Nanobody variants against 7,8-dihydroneopterin aldolase

The target, 7,8-dihydroneopterin aldolase: MDKIFLQGMKFYAYHGVFEEENKLGQIFVVDVQLSLDLTEASETDELETTVNYGEAYHLIEEEMKESSKLLEHVAGRIAKSLFAHYNRVVALSVRITKENPPIAGHYDGVGIEINRTR

The starting nanobody, numbered sequentially along the chain: EVQLVESGGGVVQPGGSLRLSCAASGFEFSISPMYWYRQAAGIERELIAAIYPTGQIAYVDSVKGRFTISRDNSENTMYLQMNSLRAEDTGLYYCATLNLDPLGTLLLYWGQGTLVTVSS

The two are predicted to dock like this:
Amino acid sequence: MDKIFLQGMKFYAYHGVFEEENKLGQIFVVDVQLSLDLTEASETDELETTVNYGEAYHLIEEEMKESSKLLEHVAGRIAKSLFAHYNRVVALSVRITKENPPIAGHYDGVGIEINRTR
Amino acid sequence: EVQLVESGGGVVQPGGSLRLSCAASGFEFSISPMYWYRQAAGIERELIAAIYPTGQIAYVDSVKGRFTISRDNSENTMYLQMNSLRAEDTGLYYCATLNLDPLGTLLLYWGQGTLVTVSS
Repeated sequence: MDKIFLQGMKFYAYHGVFEEENKLGQIFVVDVQLSLDLTEASETDELETTVNYGEAYHLIEEEMKESSKLLEHVAGRIAKSLFAHYNRVVALSVRITKENPPIAGHYDGVGIEINRTR
Repeated sequence: EVQLVESGGGVVQPGGSLRLSCAASGFEFSISPMYWYRQAAGIERELIAAIYPTGQIAYVDSVKGRFTISRDNSENTMYLQMNSLRAEDTGLYYCATLNLDPLGTLLLYWGQGTLVTVSS
């Protein structure tokens, strides 16, 4: 299955269960991978046969603006939005990482990844 | 055991400055996010600033541009430089961190607080 990816997208947002997260915010890193058949686009060079990366970025950005307690919920909203907008997409993954979680530890960040099929 | 001791509070005129300190012990300070809160009389404590082990800093809008948070990991100390103080900055200032208690429950730990009074 062919893939389109948007990697390393950074958003300042307020997701989380802790007051420190909800009030002050932090950087979240989002990685999205879209699974679809790109054969037609690869052969025809027609824009409507693929996914507009700028449009996909905007859809993701809009979901990141509304706070959720769980990253899984945010990722679920992103997945639902992308599936609703792009009928060609048959599967996707969404990874969301907190660079600065409010809990002490030896890590570069913490996060989740969801995988969904249509 | 997690211990936080704030100091540096006092009485200042509007427009004045104070520097608060937070001495920390009983946990690994260098890998811990640290926070400042304040509490005016009759109001719930409000979160005002954070500093992360990565060096990232965040402020609420009401103090942005006037307050500066910093940390010295070699001294296990966090600081809050408060400039251009206003009457509404009057309150008890606490430093805080999230850490585990002896039973493994995640709690927000606070110091005793240090009083800042901005008299007009």

All structures and binding effects here are computed, and only experiments could confirm them.

With valine in place of Ala50 and glutamate in place of Ala58, both in CDR2, the binder is predicted to bind far more loosely. Both alanines graze the target's Leu24, and Ala58 also grazes its Tyr12. The variant cannot be placed reliably on the target. Crowding is plausible, though neither change can be blamed alone. The starting design remains the baseline.

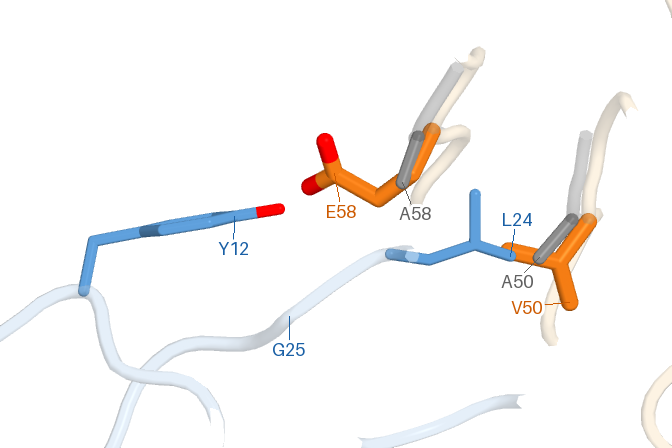
Valine and glutamate at binder positions 50 and 58, with old side chains gray, new ones orange, and target Tyr12, Leu24 and Gly25 blue. Each close-up shows one of several predicted models, with close polar atoms joined by dashes; a bond that most other predictions lack is treated as absent in the text.

Predicted binding, given aspartate in place of Ala58, drops sharply. No dependable pose emerges, but a carboxylate beside the target's Tyr12 and Leu24 would probably shed water without gaining a charged partner. Alanine stays.

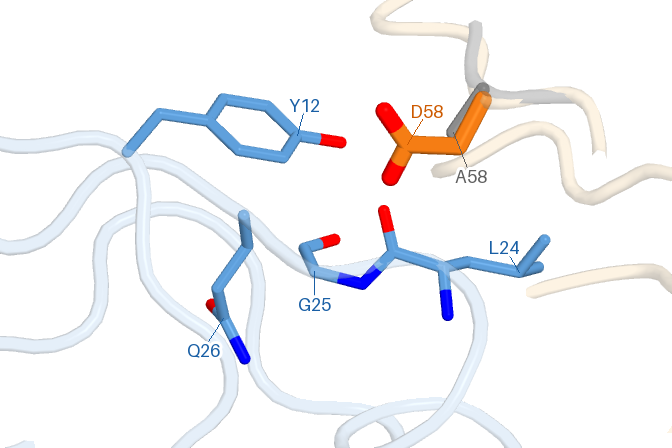
Aspartate at binder position 58, laid onto the baseline pose, with target Tyr12, Leu24, Gly25 and Gln26.

My prediction is that methionine in place of Ile31, together with glutamine in place of Tyr52, greatly weakens binding. In the baseline, Ile31 of CDR1 rests on target Ala104, Gly105 and His106, while Tyr52 of CDR2 lies against target Asn100. More flexible side chains may hold this loop poorly, though the variant's contacts are uncertain. Neither change is kept.

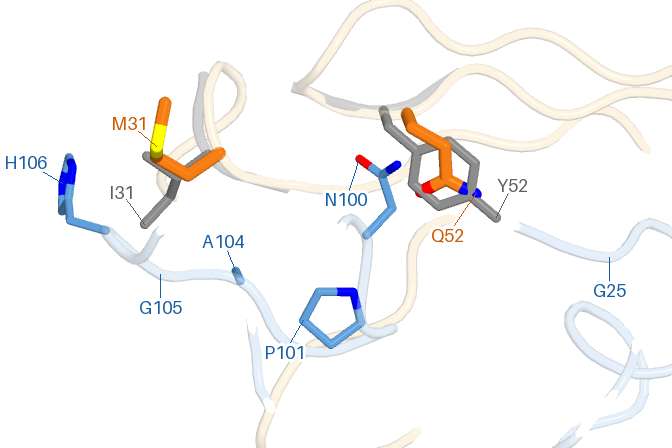
Methionine and glutamine at binder positions 31 and 52, with target Asn100, Ala104, Gly105 and His106.

After a step with arginine in place of Tyr35 and serine in place of Ala50, the binder is expected to bind more loosely. Tyr35, in CDR1, sits against target Glu20, and Ala50 brushes target Leu24. Arginine could in principle pair with the glutamate, but there is no trustworthy pose to show it. The baseline stands.

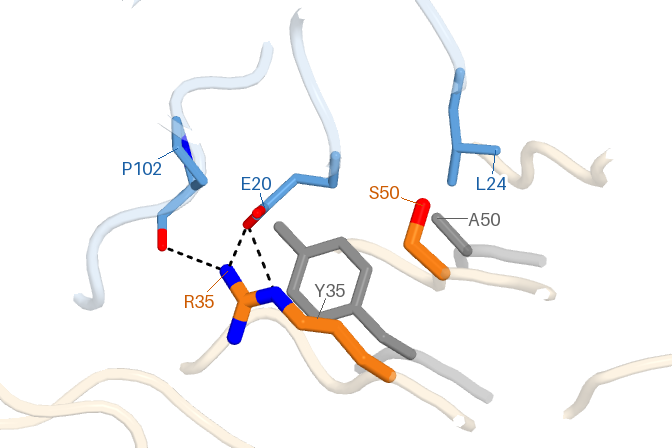
Arginine and serine at binder positions 35 and 50, with target Glu20, Leu24 and Pro102.

Computed binding, given isoleucine in place of Gln56 and asparagine in place of the binder's Pro102, drops. Gln56, in CDR2, lies against target Asn100 and hydrogen-bonds to it, which an isoleucine side chain cannot do. The proline, in CDR3, has no lasting target contact but may stiffen its loop. The variant's placement is unresolved, and both changes are set aside.

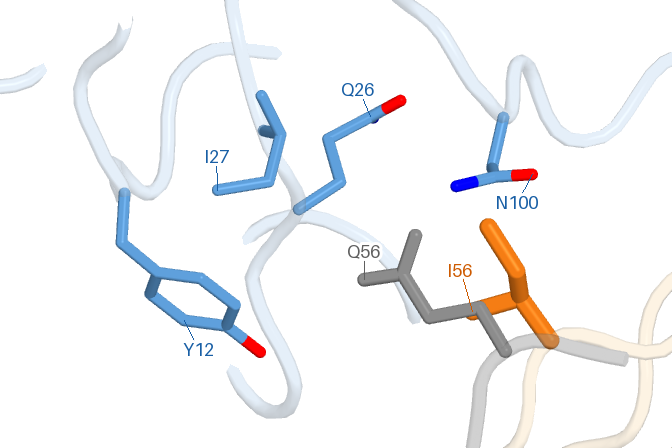
Isoleucine at binder position 56, with target Tyr12, Gln26, Ile27 and Asn100.

I expect that threonine in place of Glu28, with lysine in place of Gln56, weakens binding. Both original residues make hydrogen bonds, Glu28 from CDR1 to target His106 and Gln56 to target Asn100. Side chains of different reach may miss these partners, although no reliable structure confirms this. The baseline is unchanged.

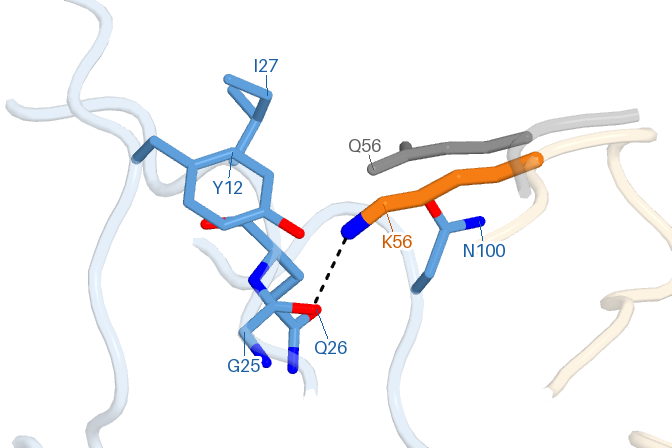
Lysine at binder position 56, with target Tyr12, Gln26, Ile27 and Asn100.

With serine in place of Gln56 as the only change, the binder is predicted to bind more loosely. Its new contacts cannot be assigned. Serine is polar but may be too short to reach target Asn100 as glutamine does, so polarity alone seems insufficient. Gln56 stays.

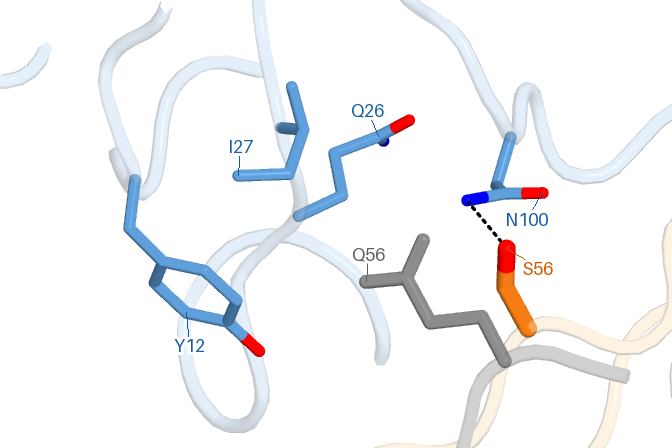
Serine at binder position 56, with target Tyr12, Gln26, Ile27 and Asn100.

Modelled binding, given arginine in place of Ser32 and isoleucine in place of Tyr59, falls steeply. Ser32 in CDR1 only skims target Ala104, as Tyr59 in CDR2 does target Leu24. Such light contacts do not explain so large a loss, and the variant has no settled pose. Neither change carries forward.

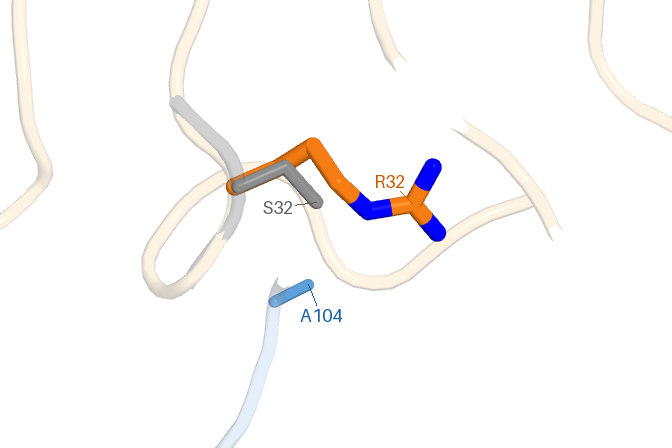
Arginine at binder position 32, with target Ala104.

My prediction is that arginine in place of Ser32, now with isoleucine in place of Leu98, greatly weakens binding. Leu98, in CDR3, nestles against target Phe18 and Pro102, and earlier branching could spoil that fit. The arginine, shared with the previous step, may instead crowd target Ala104, but it is never tested alone and the pose is again uncertain. The baseline holds.

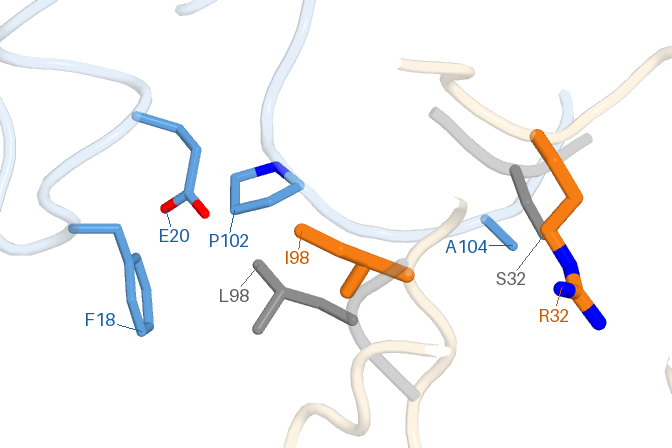
Arginine and isoleucine at binder positions 32 and 98, with target Phe18, Glu20, Pro102 and Ala104.

With tryptophan in place of Ala58, the binder is expected to bind far more loosely. No credible bound arrangement appears. Since both aspartate and this large aromatic fare badly, the space beside target Tyr12 and Leu24 probably suits something small and uncharged. Ala58 is retained.

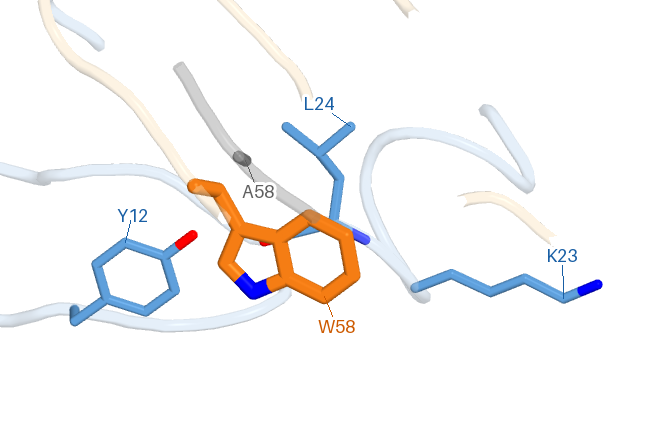
Tryptophan at binder position 58, with target Tyr12, Lys23 and Leu24.

Predicted binding, given lysine in place of Leu108, rises. The leucine, in CDR3, hardly reaches target Glu20, whereas lysine forms salt bridges with both Glu19 and Glu20. Matching this acidic stretch of helix with a positive charge probably explains the gain. The binder's Thr54 also settles against target Asn100. This variant becomes the baseline.

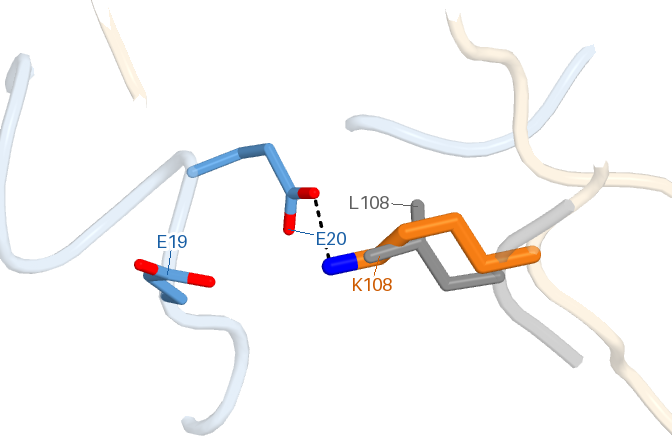
Lysine at binder position 108, with target Glu19 and Glu20.

I expect that isoleucine in place of Gln56, made alone on the new baseline, weakens binding. Isoleucine still touches target Asn100 but loses the hydrogen bond, suggesting that the amide matters. Elsewhere, binder Glu28 loses its bond to target His106, and binder Thr54 and Leu106 lose their packing against target Asn100 and Ile103, respectively. Glutamine stays.

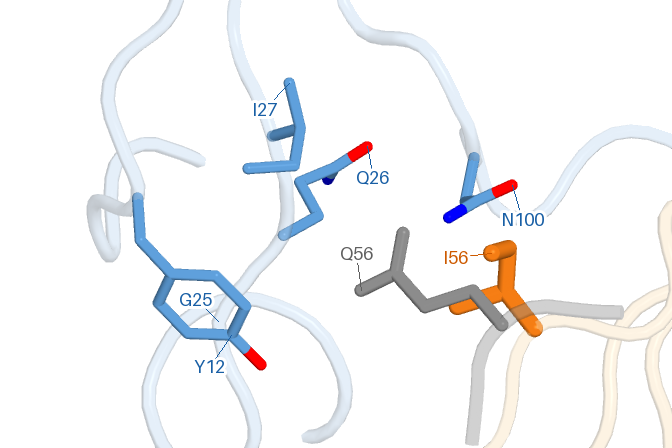
Isoleucine at binder position 56, with target Tyr12, Gly25, Gln26, Ile27 and Asn100.

After a step with phenylalanine in place of Ile31 and tyrosine in place of Thr54, the binder is predicted to bind more loosely. Phe31 stays against target His106 and trades packing on target Gly105 for a backbone hydrogen bond. Tyr54, in CDR2, gives up threonine's hydrogen bond and packing with target Asn100 and merely brushes target Tyr107. That may be the greater cost, though the changes are not separated. Both are dropped.

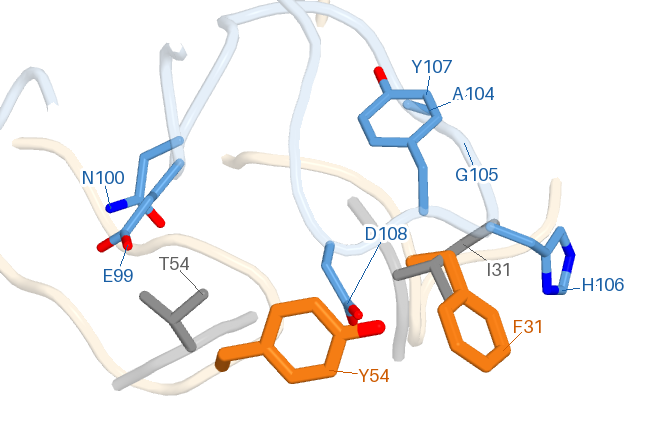
Phenylalanine and tyrosine at binder positions 31 and 54, with target Asn100, Gly105, His106 and Tyr107.

Computed binding, given tyrosine in place of Ile31 and serine in place of Tyr35, drops. Tyr31 makes a backbone hydrogen bond with target Gly105, Ser35 hydrogen-bonds to target Glu20 where the ring had packed, and binder Tyr52 gains contact with target Pro102. The losses seem to weigh more: on the binder, Lys108 loses its salt bridge to Glu19, Glu28 its bond to His106, and Thr54 its packing against Asn100. The baseline stands.

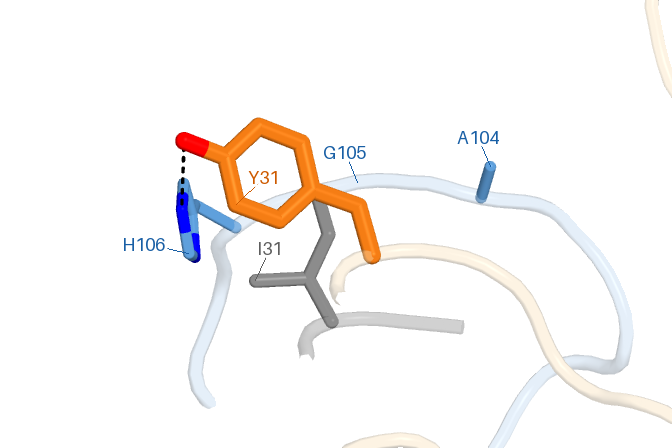
Tyrosine at binder position 31, with target Ala104, Gly105 and His106.

My prediction is that asparagine in place of Tyr52 greatly weakens binding. Asn52 still meets target Asn100, and binder Ile31 gains a backbone bond to target Gly105. However, binder Pro33, Leu47 and Thr54 lose their packing against target Ile103, Glu19 and Asn100, respectively. Such scattered losses suggest that the ring helps seat the whole binding face. Tyr52 stays.

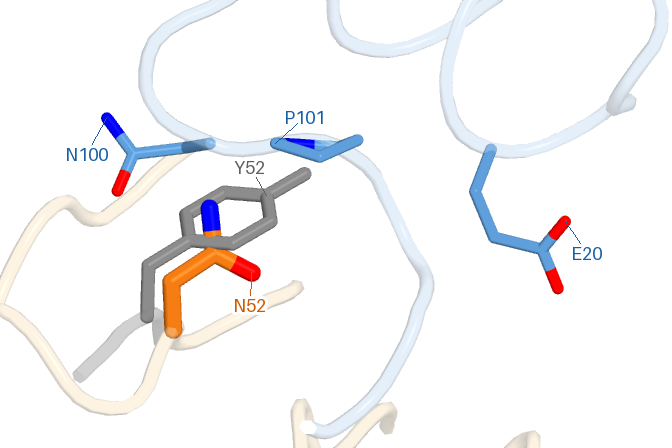
Asparagine at binder position 52, with target Glu20, Asn100 and Pro101.

With asparagine in place of Thr54 and arginine in place of Leu98, the binder is predicted to bind tighter. Arg98 keeps leucine's contact with target Phe18, lies against target Pro102 and Glu20, and forms a salt bridge with that glutamate. Asn54 keeps the hydrogen bond to target Asn100 but not the packing. Binder Ile31 gains a backbone bond to target Gly105, Tyr35 reaches target Leu24, and Gln56 moves its hydrogen bond to target Glu99, while Glu28 and Tyr37 lose theirs to target His106 and Glu20. The new charge pair is a plausible cause, but neither change is isolated. Both are kept.

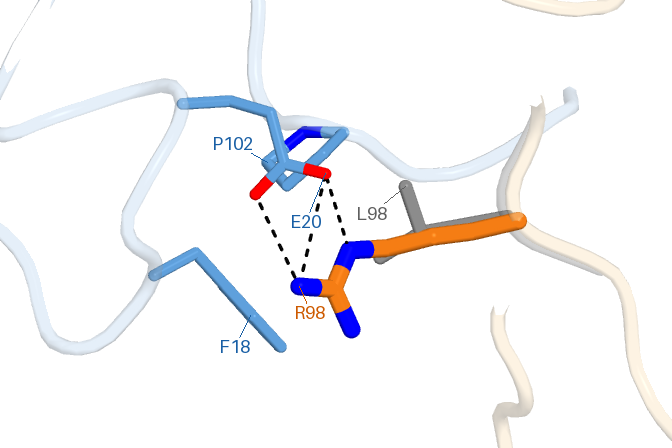
Arginine at binder position 98, with target Phe18, Glu20 and Pro102.

The best design carries Asn54, Arg98 and Lys108. It is predicted to bind far better than the start, with moderate confidence in its modelled interface.

Its sequence: EVQLVESGGGVVQPGGSLRLSCAASGFEFSISPMYWYRQAAGIERELIAAIYPNGQIAYVDSVKGRFTISRDNSENTMYLQMNSLRAEDTGLYYCATRNLDPLGTLLKYWGQGTLVTVSS

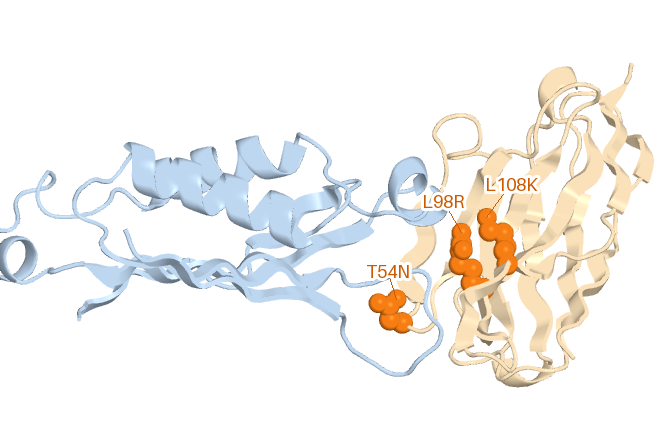
The whole final complex, with the target pale blue, the binder pale orange, and side chains that differ from the start as orange spheres.

Against this target, the predictions favor long, positive side chains facing its Glu19 and Glu20. The evidence is clearest for binder Lys108, while Arg98, tested alongside Asn54, offers both charge and a hydrocarbon stem for packing. Binder Tyr35 and the framework residues Tyr37 and Leu47 meet the same helix, and Leu106 covers target Phe18.

Along the target loop from Glu99 to Gly105, the predictions favor a binder with an aromatic ring at 52, a compact hydrogen-bonding residue at 54, glutamine at 56, and nonpolar Ile31 and Pro33. They argue against bulk or negative charge at 58, shrinking Tyr52 to asparagine, and removing the amide at 56. Arginine at 32, tyrosine at 54 and replacements for Ile31, Tyr35 or Ala50 also look unfavorable, though that evidence comes only from paired changes.